Interviewer: On a helix of this target, a phenylalanine is exposed to the binder. The target is a plasmid stabilization protein from Devosiaceae, perhaps one domain of it, and its sequence is: MRSVRWSNRADKSLASIFLYLARRNPEAAHAVTHRIVEAGDALGQHSTGRPGRLPHTYVKSLTDISYILSYRIEGRGAAETIVILDVLHSRRGRLPG

Interviewer: The binder is an antibody Fv, and its starting heavy and light chains are: VH: EVQLVESGGGLVQPGGSLRLSCAASGFDIYDYFIHWVRQAPGKGLEWVAYILLEADQTYYADSVKGRFTISADTSKNTAYLQMNSLRAEDTAVYYCARSSVGPFRRLMVFDYWGQGTLVTVSS VL: DIQMTQSPSSLSASVGDRVTITCRASQSIGNFLAWYQQKPGKAPKLLIYSSSYLHSGVPSRFSGSRSGTDFTLTISSLQPEDFATYYCQQHYSAEITFGQGTKVEIK

Structure prediction before any mutation:
């Protein structure tokens, strides 16, 4: 099982998603952003994403909530780490901020 | 340094009103959740309400909905809790606390608290 | 809402003891649980967030763990300054809830 690290960019994207959703529905903001975090953390057990646009990157689509996780696998063997690079909304273009 | 200072507590009769203030320094309240958390004498902690100005959002515990209103004035860097239709059950020390939107693993975690202000609702 | 049930309500311990306090959530909250320490007449202080992350400046004798919806705060070797009441708090939902508290007293 590989460790999962969230980059500063991914953390900023989560905060922007939370703020965007909270203006509409604070309970949805919590539910959606927690589901995104749980899905990203789950990549440590099984890296289920597809190859991304850039070399050595992967994409995991969360189709039920319309978000995409961008990540890479860094390091070797027991030191392998999943690094969440960004979180994107699949239908609304770029995230706020 | 980050500080939160509550004021406005006191003795009030049932059905009465009070307004609490939470003066913040060392950070801009626009960017943070500002919460009220209360503690009845000898009892545990109970979350009351929050405001998040950046998202134009307020949220209330069921026990205070319709009676309490949280607000803020960024020009004074101060949050307020307007308490109406007070009941004996509202007797507590009221704390002001903050939480940040990020890092996300610390969302809704109270990293700074004020010293509290006592509200007593008694005949 | 999400109910948080702490146990025990109180315990007596001596300096140097290993102390364990538990908190159970009424539903899944992932790792989103915080622990606070409160001394009489003072505001709570944050100890741990996200189940096991130690807040800045908190001594390493404090640790947190999770098994499903059960969360544990452990003090590996109790110090005189650790006699206090401890609260858990879920930070998963918009409506925040706390456990009822666990008082740690001198034996």
């Amino acid at each position: 099982m590989r460790s999962v690290r969230w980059s500063n960019r991914a953390d900023k994207s989560l905060a922007s998603i939370f703020l965007y959703l909270a203006r509409r529905n604070p309970e949805a903001a919590h539910a959606v952003t927690h589901r995104i975090v749980e899905a990203g953390d789950a990549l440590g057990q099984h890296s289920t994403g597809r190859p991304g646009r850039l070399p050595h990157t992967y994409v995991k689509s969360l189709t039920d909530i319309s978000y995409i996780l961008s990540y890479r696998i860094e390091g070797r063997g027991a030191a392998e780490t999943i690094v969440i690079l960004d979180v994107l909304h699949s239908r609304r273009g770029r995230l706020p901020g | 340094e980050v500080q939160l200072v509550e004021s406005g507590g006191g003795l009030v009769q049932p059905g009465g009103s009070l307004r609490l203030s939470c003066a913040a320094s060392g950070f801009d309240i626009y960017d943070y959740f500002i919460h009220w958390v209360r503690q009845a004498p000898g009892k545990g902690l109970e979350w009351v309400a929050y405001i998040l100005l950046e998202a134009d959002q307020t949220y209330y515990a069921d026990s205070v909905k319709g009676r309490f209103t949280i607000s803020a004035d960024t020009s004074k860097n101060t949050a307020y809790l307007q308490m109406n239709s007070l009941r004996a059950e509202d007797t507590a020390v009221y704390y002001c606390a903050r939480s940040s939107v990020g890092p996300f693993r610390r969302l809704m975690v109270f990293d700074y608290w004020g010293q509290g202000t006592l509200v007593t609702v008694s005949s | 809402d999400i109910q948080m049930t702490q146990s025990p309500s109180s315990l007596s311990a001596s300096v140097g003891d290993r102390v364990t306090i538990t908190c159970r959530a009424s539903q899944s909250i992932g790792n989103f649980l915080a622990w606070y320490q409160q001394k009489p007449g003072k505001a709570p202080k944050l100890l741990i967030y996200s189940s096991s992350y130690l807040h800045s400046g908190v001594p390493s004798r404090f640790s947190g763990s999770r098994s499903g919806t059960d969360f544990t705060l452990t003090i590996s070797s109790l110090q005189p300054e650790d006699f206090a009441t401890y609260y858990c708090q879920q930070h998963y939902s918009a409506e925040i809830t706390f456990g009822q508290g666990t008082k740690v007293e001198i034996k």

Designer: That phenylalanine is F18, counting sequentially along the chain, as for every residue here. In the starting model, heavy F33, V101 and L107 pack against it. Heavy E54, A55, Q57 and Y59 lie along target L19 to E27, while light F32 and Y92 meet H34. All of this, poses and binding outcomes alike, comes from structure prediction, not from measurement.

Interviewer: Round one edits heavy E54P/Y59H in CDR-H2 and light Y92R in CDR-L3. E54 packs on L19, and its backbone hydrogen-bonds to R23. Y59 packs on P26 and E27 and hydrogen-bonds to E27. Y92 packs on H34, with backbone hydrogen bonds to H30 and H34. Would this variant bind less well than the template?

Designer: Yes, less well, by prediction. P54 keeps only the backbone bond to R23, and H59 has no steady contact. R92 gains a salt bridge with E38 but loses the bond to H30. Losing tyrosine's grip on P26 and E27 probably hurts, though three edits share the result. The template stays.

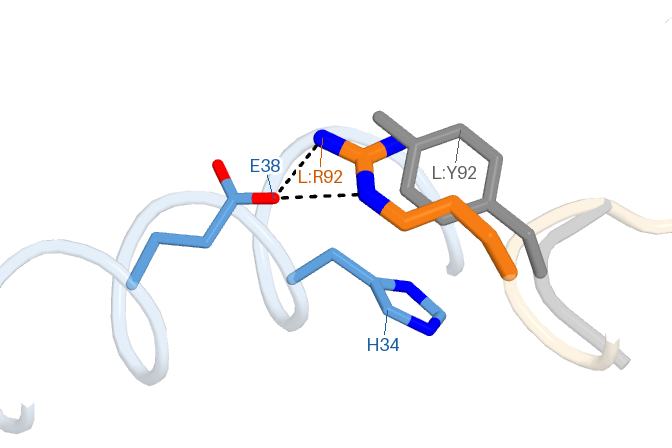
Light Y92R beside target H34 and E38, with the old side chain gray, the new one orange and the target residues blue. In every panel, a dashed line is a polar contact in that particular model; the discussion ignores those that don't recur across predictions.

Interviewer: Next, heavy P103K in CDR-H3 with light F32Y/H91R in CDR-L1 and CDR-L3. P103 sits near D11, F32 packs on H34, and H91 only grazes H34. Is this predicted to bind more tightly or more loosely than the template?

Designer: Much more tightly, according to the model. Y32 still packs on H34 and now hydrogen-bonds to it. K103 comes near D11, K12 and A15, and R91 lies near H30 and H34. Heavy F104 also reaches A15 and F18, and R105 bonds to the backbone of W6, while F33 leaves F18. The added hydroxyl plausibly suits the polar histidine, but no single edit is isolated. All three carry forward into the template.

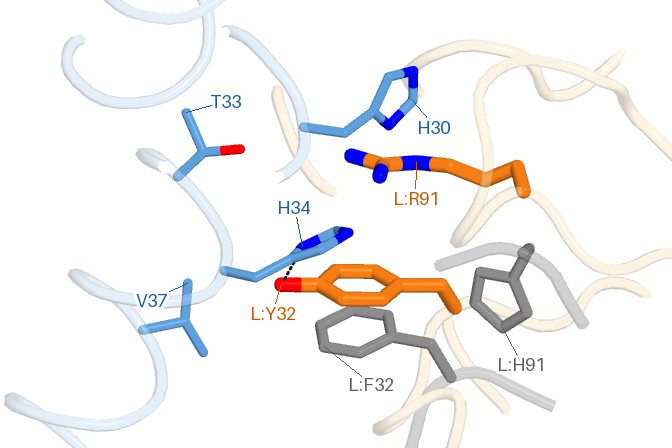
Light F32Y and H91R beside target H30, T33, H34 and V37.

Interviewer: Now heavy K103R/R105Y with light Y32F. K103 lies near D11, K12 and A15. R105 packs on D11, bonds to N8 and the backbone of W6, and makes a backbone bond to D11. Y32 packs on and bonds to H34. Does this weaken binding?

Designer: No, predicted binding looks about unchanged. R103 packs on D11 and K12, despite sharing K12's positive charge. Y105 packs on W6 and D11 and keeps the backbone bond. F32 packs on H34 and V37, and light R91 now bonds to H34. New packing may offset the lost polar contacts. The template is kept.

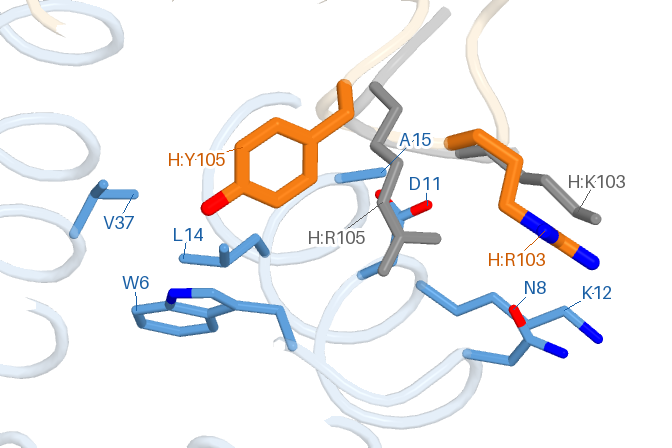
Heavy K103R and R105Y beside target W6, N8, D11, K12, L14, A15 and V37.

Interviewer: Round four is heavy A55D/V101Y/R105S/L107N. A55 packs on R23, V101 on L19 and L107 on F18, while R105 holds W6, N8 and D11. Claim: variant and template bind about equally. True or false?

Designer: False; the variant is predicted to bind far worse. The pose is different: D55 bonds to S16 and pairs with R94, Y101 packs on K12, and S105 and N107 touch nothing steadily. Short polar side chains are probably poor replacements for a long arginine and a greasy leucine, but the four edits can't be separated. The template stands.

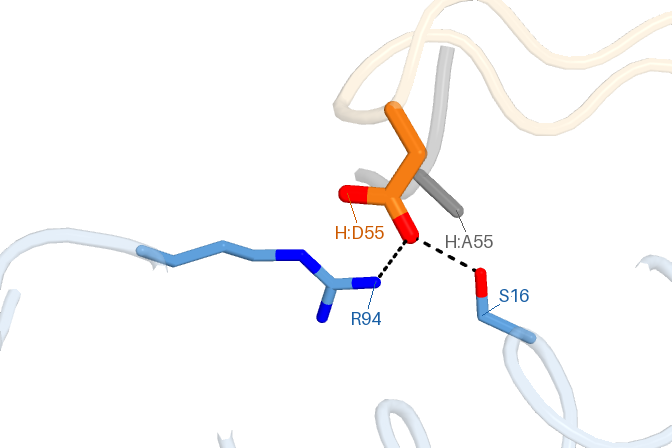
Heavy A55D beside target S16 and R94, with the old binder laid onto the new pose.

Interviewer: Then heavy D28T/G102Q/K103R. D28, in CDR-H1, has no steady contact. G102 is near K12 and A15, and K103 near D11, K12 and A15. Is the variant predicted to be an improvement on the template?

Designer: No, a large step backward in the prediction. The pose changes; T28 still touches nothing, and Q102 and R103 only skirt D11. The contacts don't explain so big a drop, particularly as K103R sat in a variant that held level earlier. The template is unchanged.

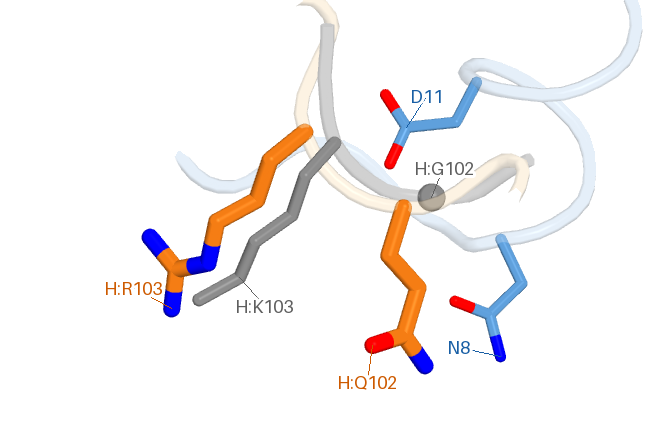
Heavy G102Q and K103R beside target N8 and D11, with the old binder laid onto the new pose.

Interviewer: Round six: heavy G102T/F104L and light Y92D/S93R. G102 is near K12 and A15. F104 packs on D11, L14, A15, F18 and T33, with a backbone bond to D11. Y92 holds H30 and H34, and S93 is near H30. Does this undermine what the template does well?

Designer: Yes, badly, if the model is right. L104 packs on L14 alone, and T102 stays near D11 and A15. D92 bonds to H34 but loses H30, and R93 lies near E27 and H30. Heavy R105 drops W6 and D11 for a salt bridge with D41. Leucine is smaller than phenylalanine and likely covers too little, though three other edits came with it. The template remains.

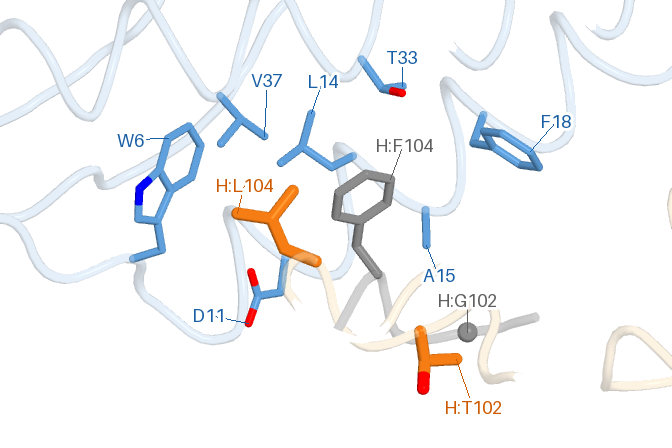
Heavy G102T and F104L beside target W6, D11, L14, A15, F18, T33 and V37.

Interviewer: Heavy Y50K/R105N and light R91K/Y92D come next. Y50, in CDR-H2, is near P26. R105 holds W6, N8 and D11, R91 is near H30 and H34, and Y92 grips H30 and H34. Would this variant bind less well than the template?

Designer: Yes, far less well, as modelled. The prediction settles on no reliable arrangement, so there are no new contacts to read and no sound way to assign a cause. The template holds.

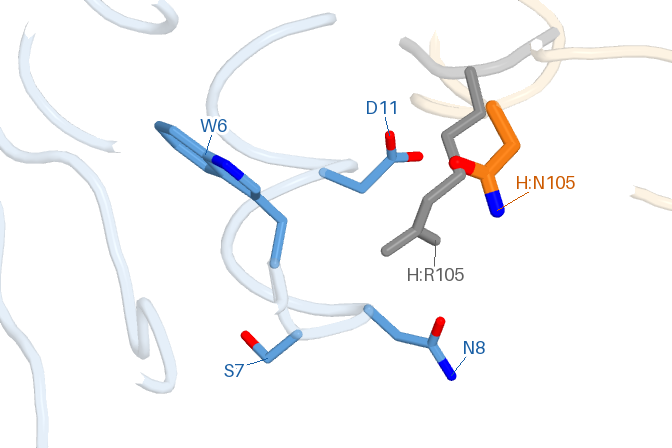
Heavy R105N beside target W6, S7, N8 and D11, with the variant laid onto the earlier design's pose.

Interviewer: Heavy A55R with light S93I/A94Y. A55 packs on R23, S93 is near H30, and A94 is near E27 and H30. Tighter or looser than the template?

Designer: Much looser, the model expects. R55 packs on L19, I93 on H30 and Y94 on P26. But light Y32 loses H34 entirely, and Y92 loses its backbone bond there. The added bulk may push the light chain off H34; which edit matters most is unknown. The template is retained.

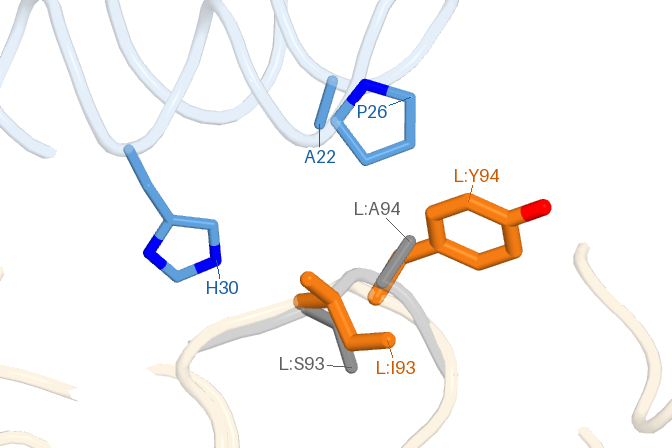
Light S93I and A94Y beside target A22, P26 and H30, with the old binder laid onto the new pose.

Interviewer: Heavy Y59R/G102I with light Y92L. Y59 packs on P26 and bonds to E27, G102 is near K12 and A15, and Y92 packs on H34 with backbone bonds to H30 and H34. Does this weaken binding?

Designer: Yes, it is predicted to. R59 does form a salt bridge with E27 and packs on P26 and H30, and I102 stays near A15. L92 packs on H34 and V37 without the backbone bonds, and light Y32 loses H34. Leaving that histidine without polar partners is a likely cost. The template carries on.

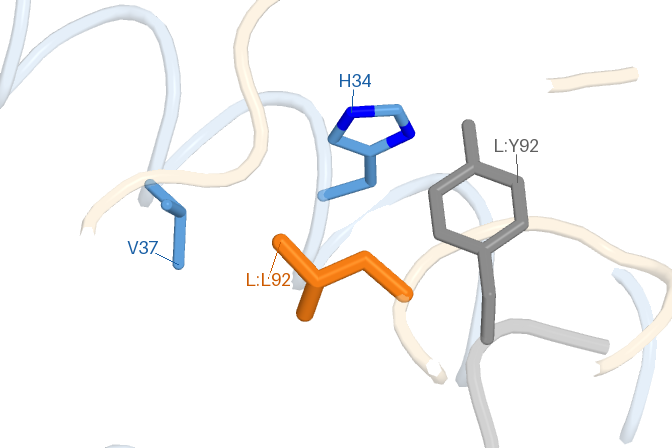
Light Y92L beside target H34 and V37.

Interviewer: Round ten is heavy V101I/G102Q/K103R. V101 packs on L19, G102 is near K12 and A15, and K103 near D11, K12 and A15. True or false: variant and template bind about equally?

Designer: False; the variant is computed to bind far worse. The pose shifts, moving I101 onto A15, with Q102 near N8 and D11 and R103 near D11. Hydrogen bonds from heavy Q57 to A22, Y59 to E27 and F104 to D11 disappear. Those losses probably matter, but which edit triggers the shift is unclear. The template stays put.

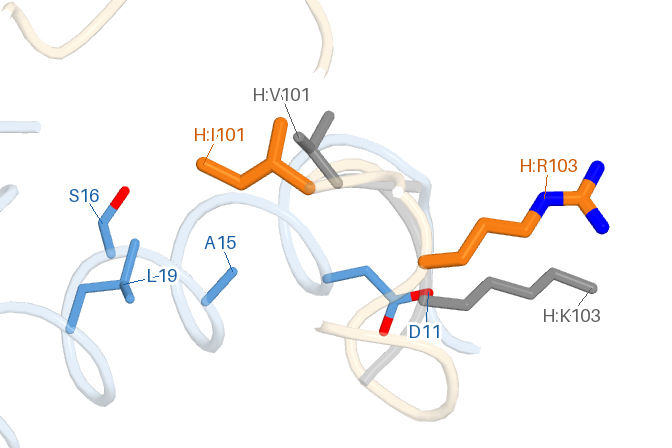
Heavy V101I and K103R beside target D11, A15, S16 and L19, with the old binder laid onto the new pose.

Interviewer: Heavy Q57T/K103R/F104L. Q57 bonds to the backbone of A22 and packs on P26. K103 is near D11, K12 and A15, and F104 covers D11, L14, A15, F18 and T33. Is this predicted to be an improvement?

Designer: No, a step backward on the prediction. T57 keeps the bond to A22 but loses P26. R103 packs on N8, D11 and K12 and bonds to N8. L104 keeps its backbone bond but packs only on L14 and T33. Two smaller side chains probably leave surface uncovered. The template is not replaced.

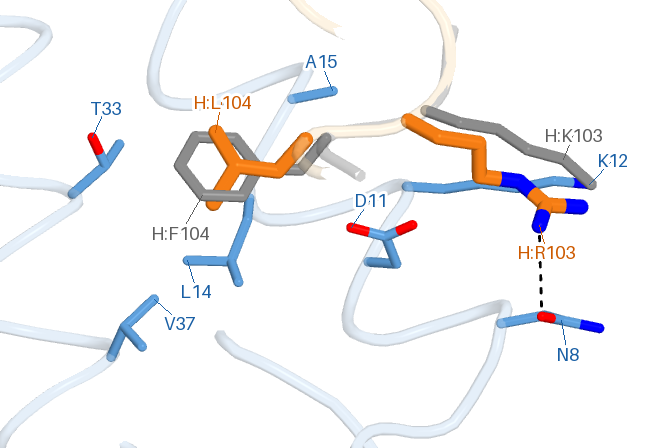
Heavy K103R and F104L beside target N8, D11, K12, L14, A15, T33 and V37.

Interviewer: Heavy L52I/V101I/G102Q with light I96L. L52, in CDR-H2, is near L19, V101 packs on L19, G102 is near K12 and A15, and I96, in CDR-L3, has no steady contact. Does this undermine what the template does well?

Designer: No, it is predicted to build on it, with better binding. I52, I101 and Q102 keep their predecessors' neighbors, and L96 still touches nothing. Heavy F33 and M108 now pack on F18, though F104 leaves it. The extra cover on F18 may help, but no one edit earns the credit. All four join the template, with K103 still lysine.

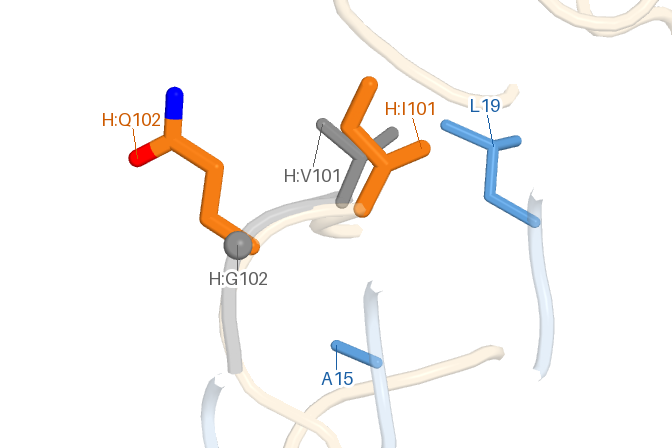
Heavy V101I and G102Q beside target A15 and L19.

Interviewer: Heavy L107V/M108L and light R91D. L107 and M108, both in CDR-H3, pack on F18, and R91 is near H30. Would this bind less well than the template?

Designer: Yes, far less well, by prediction. V107 loses steady contact, L108 moves to H30, and D91 lies near H34. I101 picks up F18, but F104 drops D11, L14 and A15. Valine is shorter than leucine and may not reach F18, though the edits came together. The template is kept.

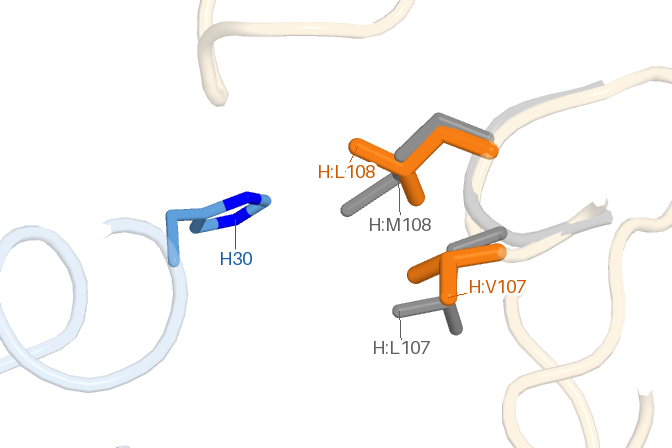
Heavy L107V and M108L beside target H30, with the old binder laid onto the new pose.

Interviewer: Heavy I101N/Q102H/F104L with light R91E. I101 packs on L19, Q102 is near K12 and A15, F104 covers D11, L14, A15 and T33, and R91 is near H30. Tighter or looser?

Designer: Much looser, the model predicts. The pose shifts: N101 merely nears A15, H102 touches nothing steadily, and E91 stays near H30. L104 packs on L14, F18 and T33 but loses its backbone bond to D11, and R105 loses W6 and N8. Polar asparagine is probably a poor match for greasy L19, one suspect among four. The template survives.

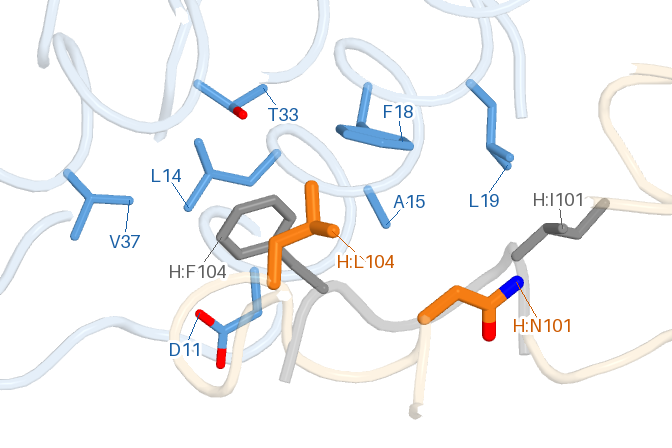
Heavy I101N and F104L beside target D11, L14, A15, F18, L19, T33 and V37.

Interviewer: Heavy Y50F/R105S with light Y32I. Y50 is near P26, R105 holds W6, N8 and D11, and Y32 packs on and bonds to H34. Does this weaken binding?

Designer: Yes, severely, in the prediction. F50 packs on L19, but S105 and I32 have no steady contact, and F104 loses D11 and A15. Serine lacks arginine's length and charge, and isoleucine lacks tyrosine's ring and hydroxyl, so both probably contribute. The template is unaltered.

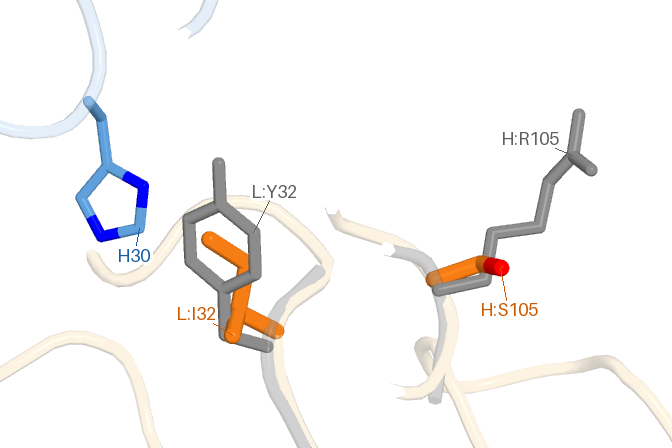
Heavy R105S and light Y32I beside target H30, with the old binder laid onto the new pose.

Interviewer: Heavy A55Q/Q57Y/Q102F. A55 packs on R23. Q57 packs on A22, R23 and P26 and bonds to the backbone of A22 and R23. Q102 is near K12 and A15. Do variant and template bind about equally?

Designer: No, the variant is predicted to bind worse. Y57 packs on P26 alone, Q55 moves to L19, and F102 stays near K12 and A15. R105 also loses N8. Giving up glutamine's hydrogen bonds is the likeliest cost, though not an isolated one. The template continues.

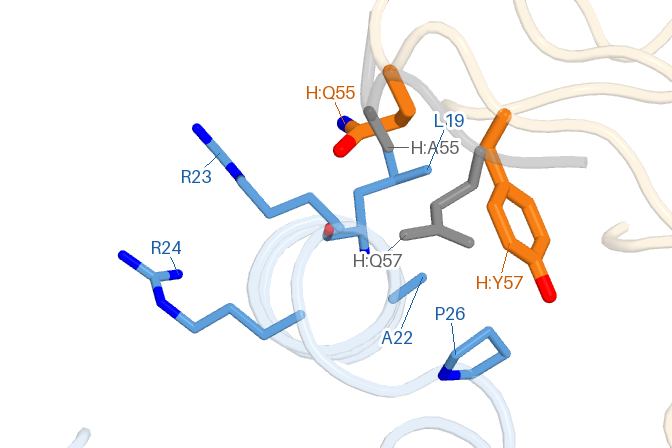
Heavy A55Q and Q57Y beside target L19, A22, R23, R24 and P26.

Interviewer: Heavy A55D/F104R/R105N/L107F. A55 packs on R23, F104 covers D11, L14, A15 and T33, R105 holds W6, N8 and D11, and L107 packs on F18. An improvement on the template?

Designer: No, a large step backward, by the model's estimate. The pose is different. D55 bonds to S16, R104 packs only on V37, and N105 has no steady contact, while F107 packs on A15 and F18. A charged arginine probably sits poorly where phenylalanine covered L14 and A15, but four edits are tangled here. The template stays.

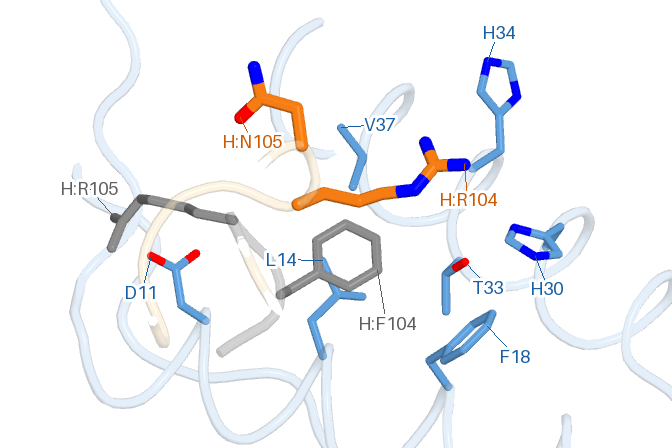
Heavy F104R and R105N beside target D11, L14, F18, H30, T33, H34 and V37.

Interviewer: Heavy Q57S/F104R with light S93L. Q57 holds A22, R23 and P26, F104 covers D11, L14, A15 and T33, and S93 is near H30. Does this undermine the template's strengths?

Designer: Yes, the model has it binding worse. S57 keeps only A22, and L93 stays near H30. R104 forms a salt bridge with D11 and packs on W6, L14 and V37, yet R105 loses its hydrogen bonds to W6, N8 and D11. One new charge pair probably doesn't repay those losses. The template is retained.

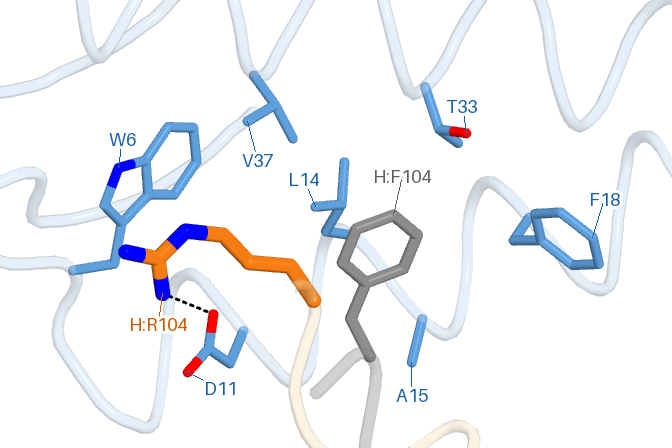
Heavy F104R beside target W6, D11, L14, A15, F18, T33 and V37.

Interviewer: Which design stands at the end?

Designer: The template from the L52I/V101I/G102Q and I96L round, which also carries heavy P103K and light F32Y/H91R. It is predicted to bind far better than the start, and its modelled interface is confident. Its chains are: VH: EVQLVESGGGLVQPGGSLRLSCAASGFDIYDYFIHWVRQAPGKGLEWVAYIILEADQTYYADSVKGRFTISADTSKNTAYLQMNSLRAEDTAVYYCARSSIQKFRRLMVFDYWGQGTLVTVSS VL: DIQMTQSPSSLSASVGDRVTITCRASQSIGNYLAWYQQKPGKAPKLLIYSSSYLHSGVPSRFSGSRSGTDFTLTISSLQPEDFATYYCQQRYSAELTFGQGTKVEIK

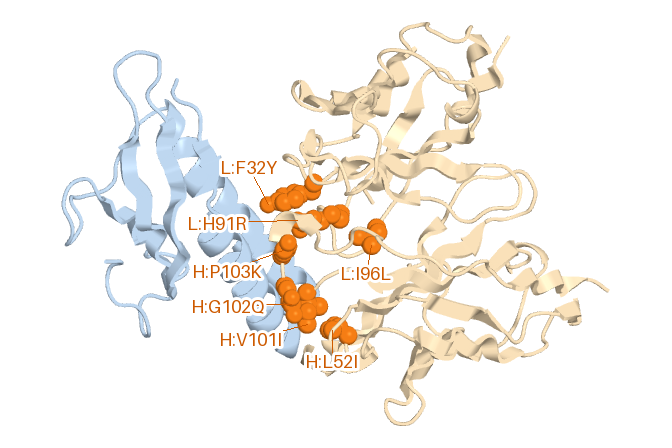
The whole final complex, with the target pale blue, the binder pale orange, and the side chains that differ from the start as orange spheres.

Interviewer: So what does this target want from a binder?

Designer: The predictions favor a large aromatic at heavy 104, over D11, L14, A15 and T33; every round with leucine or arginine there loses. At heavy 105 they favor reach: arginine works, tyrosine held level in one mixed round, and serine and asparagine always came with large losses. Around F18 and L19 they favor greasy side chains: leucine at 107, and valine or isoleucine at 101.

On the heavy chain's other edge, glutamine at 57 and tyrosine at 59 look best, and alanine at 55 beats every larger replacement tried. On the light chain, H34 favors tyrosine at 92 and an aromatic at 32, and arginine at 91 outlasts lysine, aspartate and glutamate.

Heavy 102 and 103 depend on context. Glutamine at 102 lost twice beside K103R, then was carried forward with K103 intact; K103R itself ranged from neutral to far worse.

What to avoid, then: short polar or acidic residues in the greasy patch, a charge in place of F104, and new salt bridges bought by giving up established contacts. Nearly all these edits arrived in groups, so each lesson is a predicted tendency, not a proven rule.